Designing a minibinder against a BON domain-containing protein

The target was a BON domain-containing protein from a Planctomycetales bacterium.

Target sequence: MTTKTIYPVSQNTSILLDNIHDALSQSPYLTRKLVHCEEMNGRVIVKGRVGTYFQKQMATEVLRNIDGVEQIENRLEVVWR

Starting binder sequence: DFDFEELFSAKYRDNPEVQELAKEIIALLKKLRELAKKNGKEKEFRVFIRVLRDSIKEVSEEGDLEDYIRALRDGKENTQIAINRLQ

Backbone model:
Amino acid sequence: MTTKTIYPVSQNTSILLDNIHDALSQSPYLTRKLVHCEEMNGRVIVKGRVGTYFQKQMATEVLRNIDGVEQIENRLEVVWR
Amino acid sequence: DFDFEELFSAKYRDNPEVQELAKEIIALLKKLRELAKKNGKEKEFRVFIRVLRDSIKEVSEEGDLEDYIRALRDGKENTQIAINRLQ
């Protein structure tokens, strides 16, 4: 994105969350189950359950590439199968 | 130039299955690196390596041998997936 149209309102965080969800769903390495994000002022917290450590770390890298994400706190839990 | 041996923890290095998996992963990573170079995907390769390194480090610190071997098998599978997407 950088953008098509950006509305100058408090909705900037919801646009960022949409971009976050889209990016996570497009990764060939991630299953989009049980993963949710909270965002405030460019700080993103990702929570939920993934099946492998690779998936946990890939979530961080996917989020890092998103314009507007300044800090990432990865709280995903690796759940054995 | 990154030394792929540095991806793997010394903690379990003497285990025969770990040694075999590490050798297989290194071979696949060399193939992936060449494919990434041919396809102009060197940045994506560096991201893949960072993700793999960080995941192996985390499991070596938090898991037992079974968890580590499972993580290496997953890493092998993900490397093969990446190769297949570039061929």

All structures and effects on binding described here were computed, and none was tested by experiment.

1. With binder arginine 85 changed to asparagine, interaction with the target was predicted to be unaffected. Arg85, in helix 3, had rested against Pro28 in a target loop, whereas Asn85 made no lasting contact. The arginine had apparently contributed little. The starting binder remained the parent sequence, the best so far and the basis for the next design.

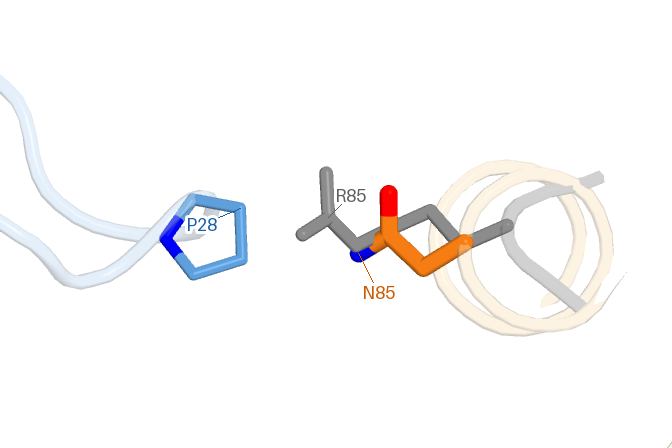
Arginine 85 to asparagine near target Pro28, with the old side chain gray, the new one orange and the target blue. The close-ups each come from a single predicted structure, whose polar contacts are dashed; some don't hold up in repeat predictions, and the text doesn't count them.

2. For arginine 50 to methionine, computed binding was steady, and the parent sequence stayed. Arg50, in helix 2, had formed a salt bridge with target Glu61 but also lay near the positive target Arg64. Methionine simply packed against Glu61, so losing an attraction may have been offset by losing a repulsion.

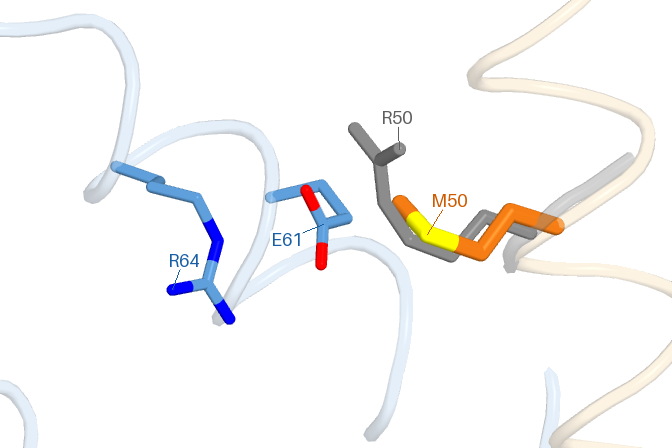
Arginine 50 to methionine, with target Glu61 and Arg64.

3. Predicted binding with serine 55 to histidine and arginine 85 to tyrosine worsened sharply, and both were dropped. Ser55, in helix 2, had nestled among target Tyr53, Phe54 and Gln57, while Arg85 had met target Pro28. The variant could not be placed reliably. Histidine may have crowded the serine's site, but the two effects could not be separated.

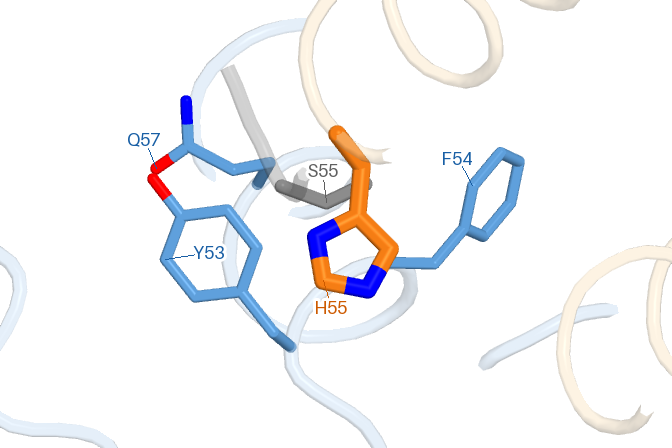
Serine 55 to histidine, with target Tyr53, Phe54 and Gln57.

4. After alanine 82 to glycine, modeled affinity probably stayed level with the parent sequence, which was retained. Both residues only grazed target Tyr29 from helix 3, suggesting that the methyl group mattered little.

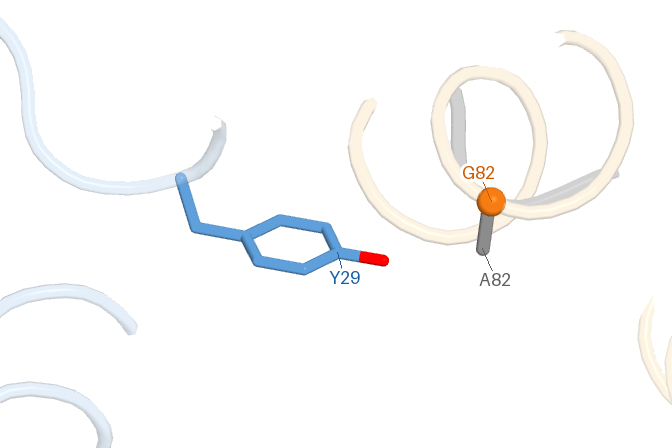
Alanine 82 to glycine, with target Tyr29.

5. Changing asparagine 78 to aspartate left the predicted interaction about the same, and was not kept. Asn78, in helix 3, had lain against target Tyr29 and Phe54. Aspartate only brushed Phe54, and binder Asp67 lost its packing against target Trp80. These contacts appeared dispensable here.

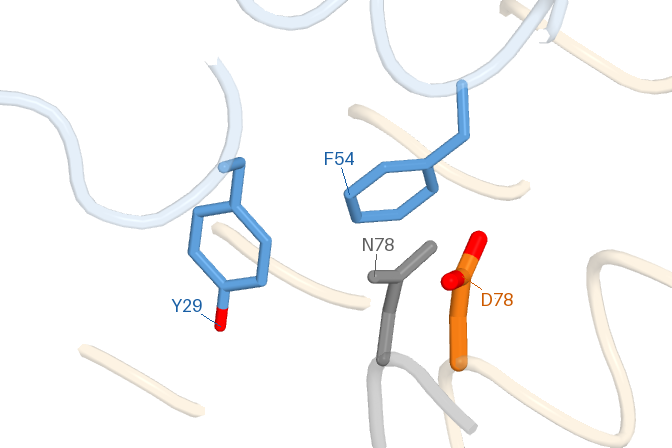
Asparagine 78 to aspartate, with target Tyr29 and Phe54.

6. For arginine 50 to phenylalanine with alanine 82 to glutamine, computed binding was lower, and neither was retained. Phe50 gave up the salt bridge to target Glu61 and found no stable partner, while Gln82 packed against target Tyr29 and hydrogen-bonded to it. Leaving Glu61 altogether may have been costly, although the glutamine could also have been responsible.

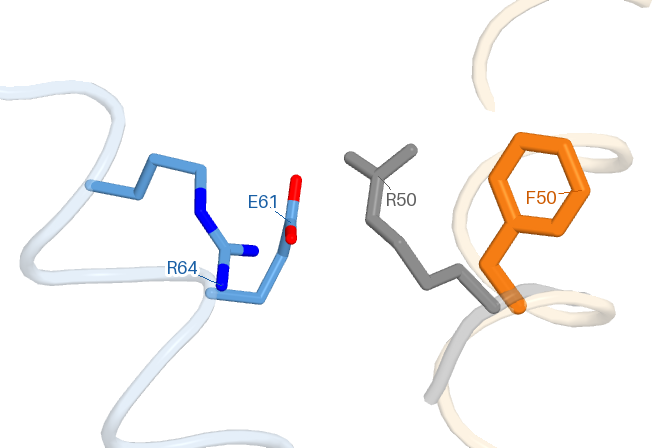
Arginine 50 to phenylalanine, with target Glu61 and Arg64.

7. Modeled binding with serine 55 to aspartate worsened greatly, and the change was discarded. No trustworthy bound arrangement emerged. The serine's place among target Tyr53, Phe54 and Gln57 probably could not accept a larger, charged group, which would have to shed water without a compensating positive partner.

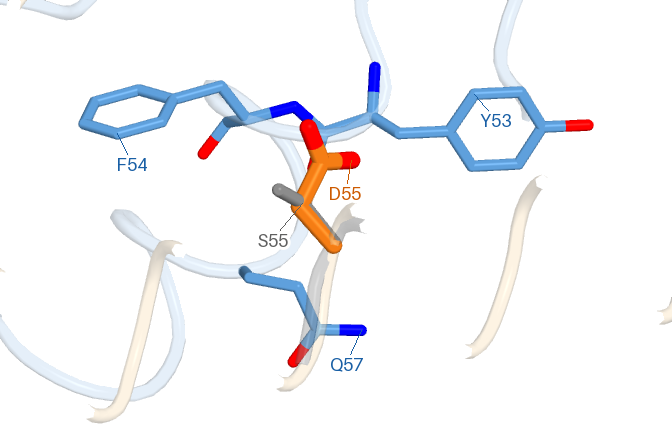
Serine 55 to aspartate, laid onto the earlier design's pose, with target Tyr53, Phe54 and Gln57.

8. With aspartate 67 changed to tryptophan, predicted affinity probably matched that of the parent sequence, which stayed in place. From helix 3, Asp67 had touched target Trp80, and the large indole also reached target Tyr53 and Val78. The contacts did not explain why this broader packing brought no gain.

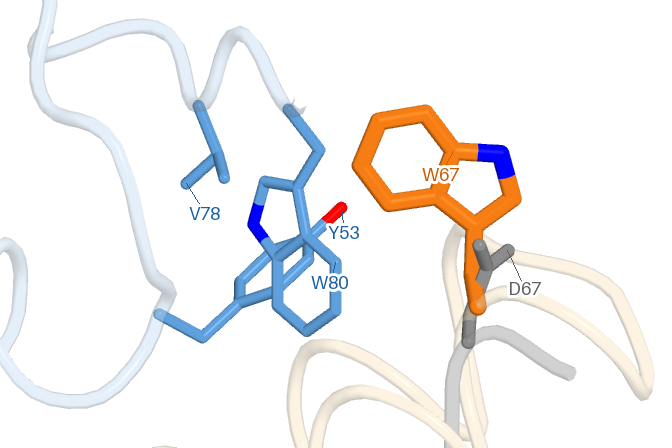
Aspartate 67 to tryptophan, with target Tyr53, Val78 and Trp80.

9. Under the change of arginine 85 to leucine, interaction with the target was predicted to be favored. Both side chains lay against target Pro28, but leucine plausibly suited the nonpolar ring better, covering it without bringing a charge along. This design became the parent sequence.

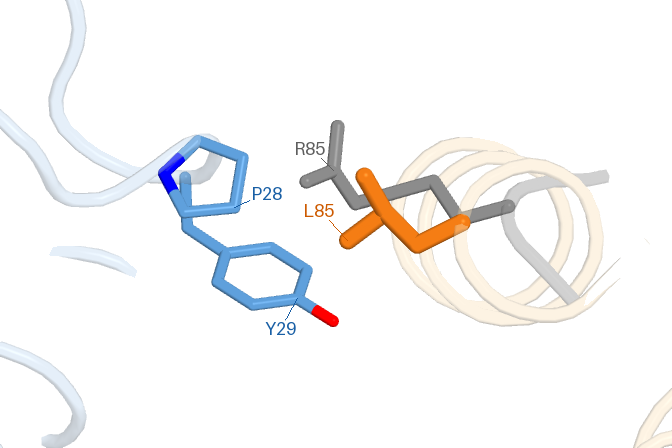
Arginine 85 to leucine, with target Pro28 and Tyr29.

10. For phenylalanine 48 to tryptophan with aspartate 74 to tyrosine, computed binding was much lower, and both were rejected. Phe48, in helix 2, had packed against target Tyr29 and Phe54, and Asp74, in helix 3, had hydrogen-bonded to target Thr52. The new complex was too uncertain to interpret. Added bulk at either site, or loss of that bond, could have been the cause.

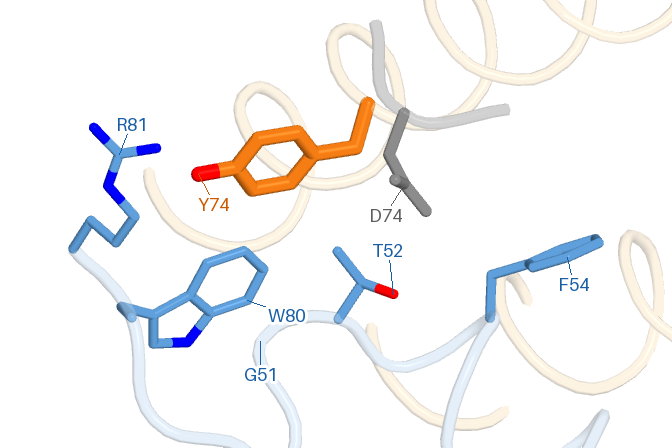
Aspartate 74 to tyrosine, with target Gly51, Thr52, Phe54, Trp80 and Arg81.

11. Predicted binding with asparagine 78 to glutamate held, leaving the parent sequence unchanged. Glutamate kept contact with target Phe54 but not Tyr29, and binder Asp74 lost its hydrogen bond to target Thr52. That bond therefore seemed not to be essential in every setting.

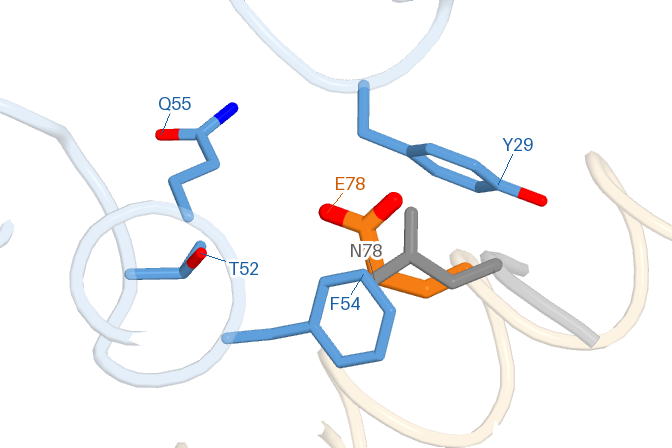
Asparagine 78 to glutamate, with target Tyr29, Thr52, Phe54 and Gln55.

12. After glutamate 58 to leucine and leucine 85 to histidine, modeled affinity probably stayed level, and the pair was not adopted. In helix 2, Leu58 still met target Tyr53 but lacked the glutamate's salt bridge to target Lys56 and hydrogen bond to Gln57. His85 remained on target Pro28. New packing of binder Val59 against target Trp80, and binder Ile81 against Pro28, may have balanced these and other losses.

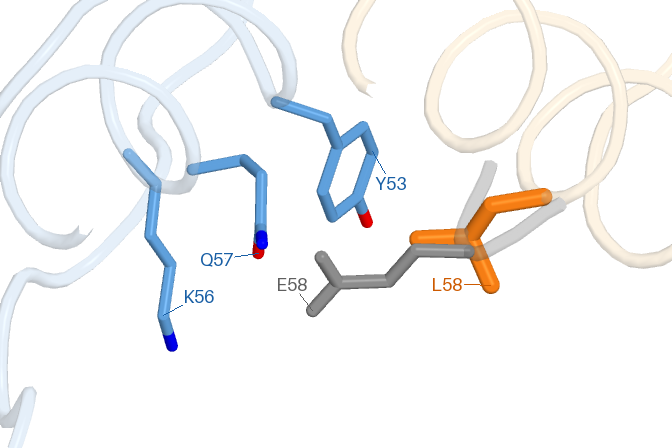
Glutamate 58 to leucine, with target Tyr53, Lys56 and Gln57.

13. With serine 55 changed to glycine, the interaction was predicted to be disfavored, so serine stayed. Packing against target Tyr53 and Phe54 dwindled to a faint touch. Glycine probably left a gap and may have loosened the helix. Together with the aspartate result, this suggested a site fitted to a small, neutral side chain.

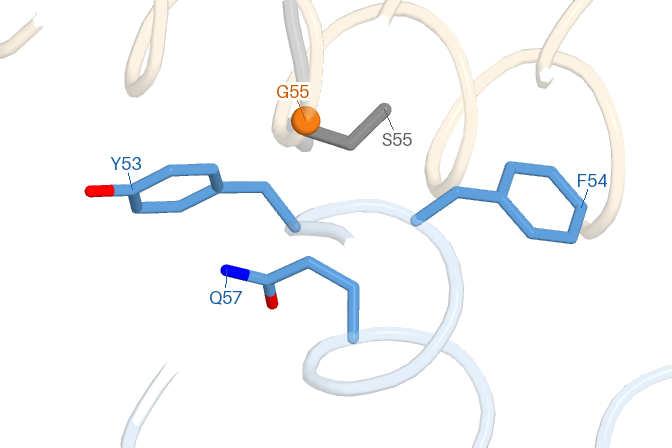
Serine 55 to glycine, with target Tyr53, Phe54 and Gln57.

14. For valine 51 to tryptophan, computed binding was lower, and valine was retained. Val51, in helix 2, had sat against target Phe54, Gln57, Met58 and Glu61. Tryptophan kept these partners, reached target Tyr29 and hydrogen-bonded to the Phe54 backbone. However, binder Val47, Phe48 and Ser55 lost their packing against target Glu61, Phe54 and Tyr53, respectively. The large ring apparently gained contacts at its neighbors' expense.

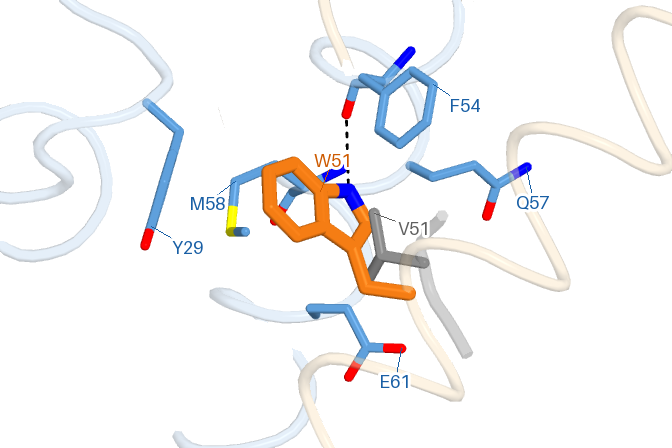
Valine 51 to tryptophan, with target Tyr29, Phe54, Gln57, Met58 and Glu61.

15. Predicted binding with valine 47 to alanine improved, and the change entered the parent sequence. Ala47 still touched target Glu61, and binder Ser55 regained contact with target Gln57. The smaller side chain may have let helix 2 settle more closely, and alanine's preference for helices could also have helped.

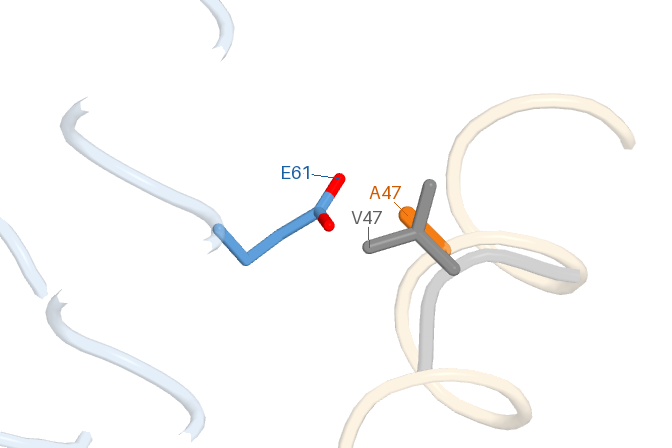
Valine 47 to alanine, with target Glu61.

16. With aspartate 74 changed to leucine, modeled affinity probably sank far below that of the parent sequence, so aspartate stayed. Leucine still packed against target Thr52 but could not hydrogen-bond to it. Since design 11 had lost that bond without penalty, a nonpolar group's poor fit in this polar spot was probably part of the cost.

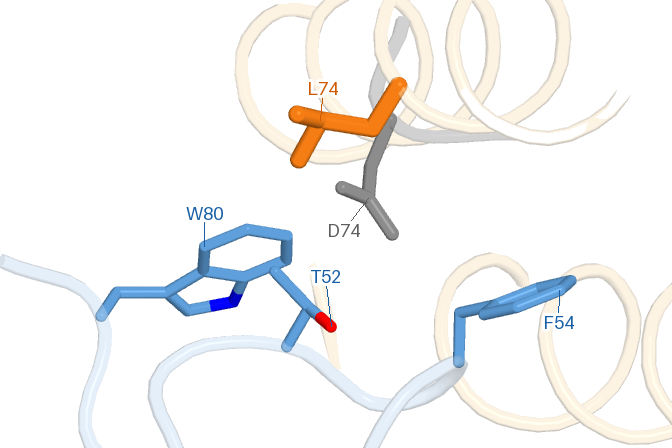
Aspartate 74 to leucine, with target Thr52, Phe54 and Trp80.

17. Under the paired changes of arginine 70 to histidine and asparagine 78 to valine, the interaction was predicted to be favored, and both joined the parent sequence. Like the residues they replaced in helix 3, His70 lay against target Trp80, and Val78 against target Tyr29 and Phe54. Binder Asp64 and Glu66 gained salt bridges to target Arg81, and Glu66 also met Trp80. Valine may have suited the aromatic rings, and removing the arginine may have eased the approach of Arg81, but neither change was tested alone.

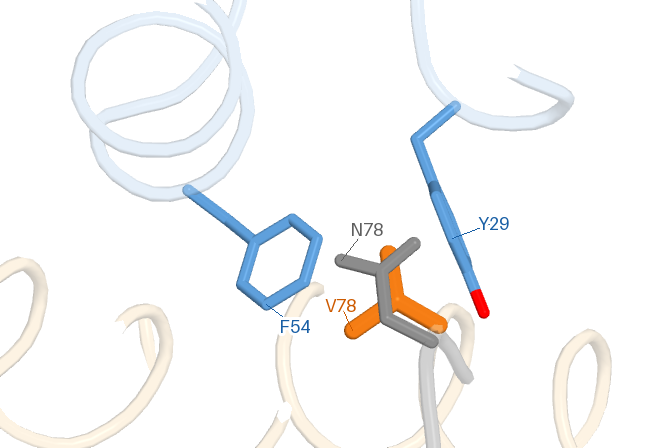
Asparagine 78 to valine, with target Tyr29 and Phe54.

18. For leucine 85 to methionine, computed binding was steady, and leucine remained. Methionine preserved the contact with target Pro28 and extended to Tyr29. Either nonpolar side chain seemed sufficient to cover the proline.

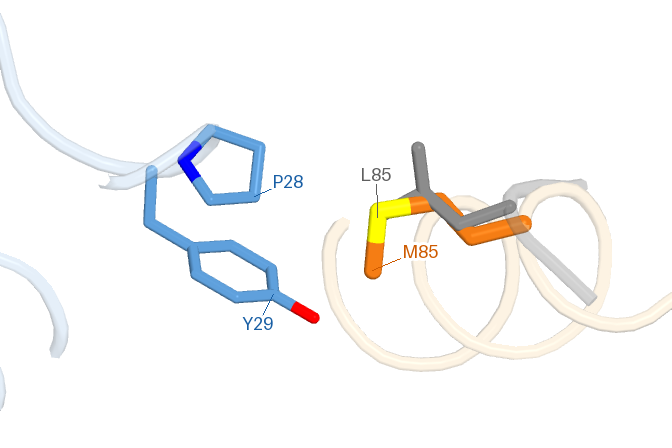
Leucine 85 to methionine, with target Pro28 and Tyr29.

19. Predicted binding with valine 59 to glutamate and aspartate 74 to glycine worsened, and both were dropped. Glu59, in helix 2, kept the valine's packing against target Tyr53 and added a hydrogen bond, but Gly74 scarcely reached target Thr52. Binder His70 and Ala71 gained contact with Tyr53, while binder Glu58 stopped packing against it and target Lys56. Removing Asp74 was a plausible cause, though not an isolated one.

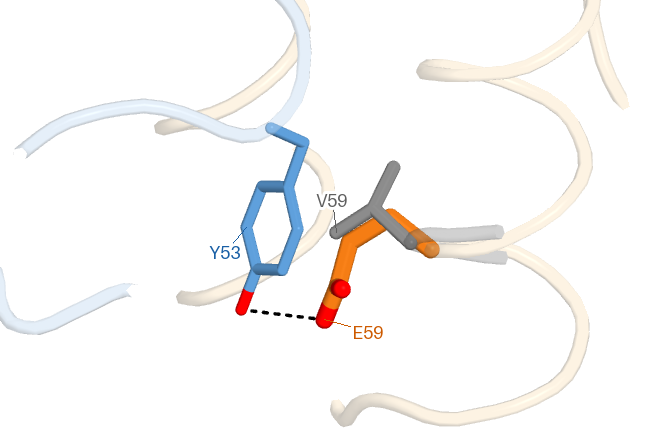
Valine 59 to glutamate, with target Tyr53.

Design 17 was the best overall, with predicted binding far better than at the start. It combined valine 47 to alanine, arginine 70 to histidine, asparagine 78 to valine and arginine 85 to leucine.

Final binder sequence: DFDFEELFSAKYRDNPEVQELAKEIIALLKKLRELAKKNGKEKEFRAFIRVLRDSIKEVSEEGDLEDYIHALRDGKEVTQIAINLLQ

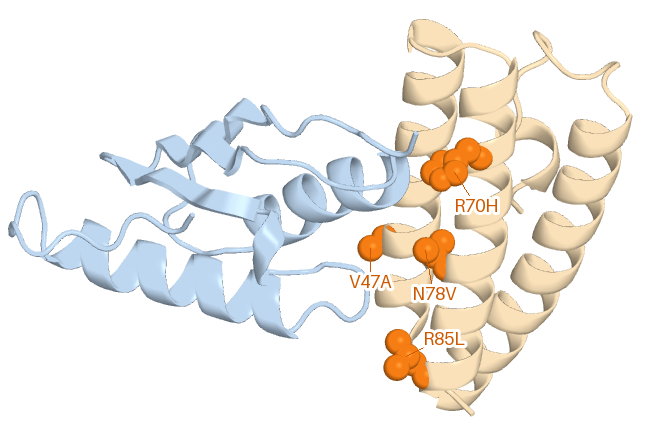
The final complex, with the target pale blue, the binder pale orange and the changed side chains as orange spheres.

The predictions favored a close fit of binder helix 2 against the target helix bearing Tyr53, Phe54 and Gln57. Binder Phe48, Val51, Leu52 and Val59 supplied nonpolar packing, with small, neutral Ser55 among them and alanine preferred to valine at 47. On helix 3, the models favored Asp74 beside target Thr52, and an uncharged residue at 85 long enough to cover target Pro28, such as leucine or methionine. Binder His70 and Val78 were favored as a pair, accompanied by acidic residues at 64, 66 and 67 facing target Arg81. The salt bridges from binder positions 50 and 58 appeared replaceable.

The changes to avoid, according to the predictions, were aspartate or glycine at binder position 55, a bulky ring at 51 and leucine at 74. Preserving the fit at these sites seemed to matter more than adding contacts with larger side chains.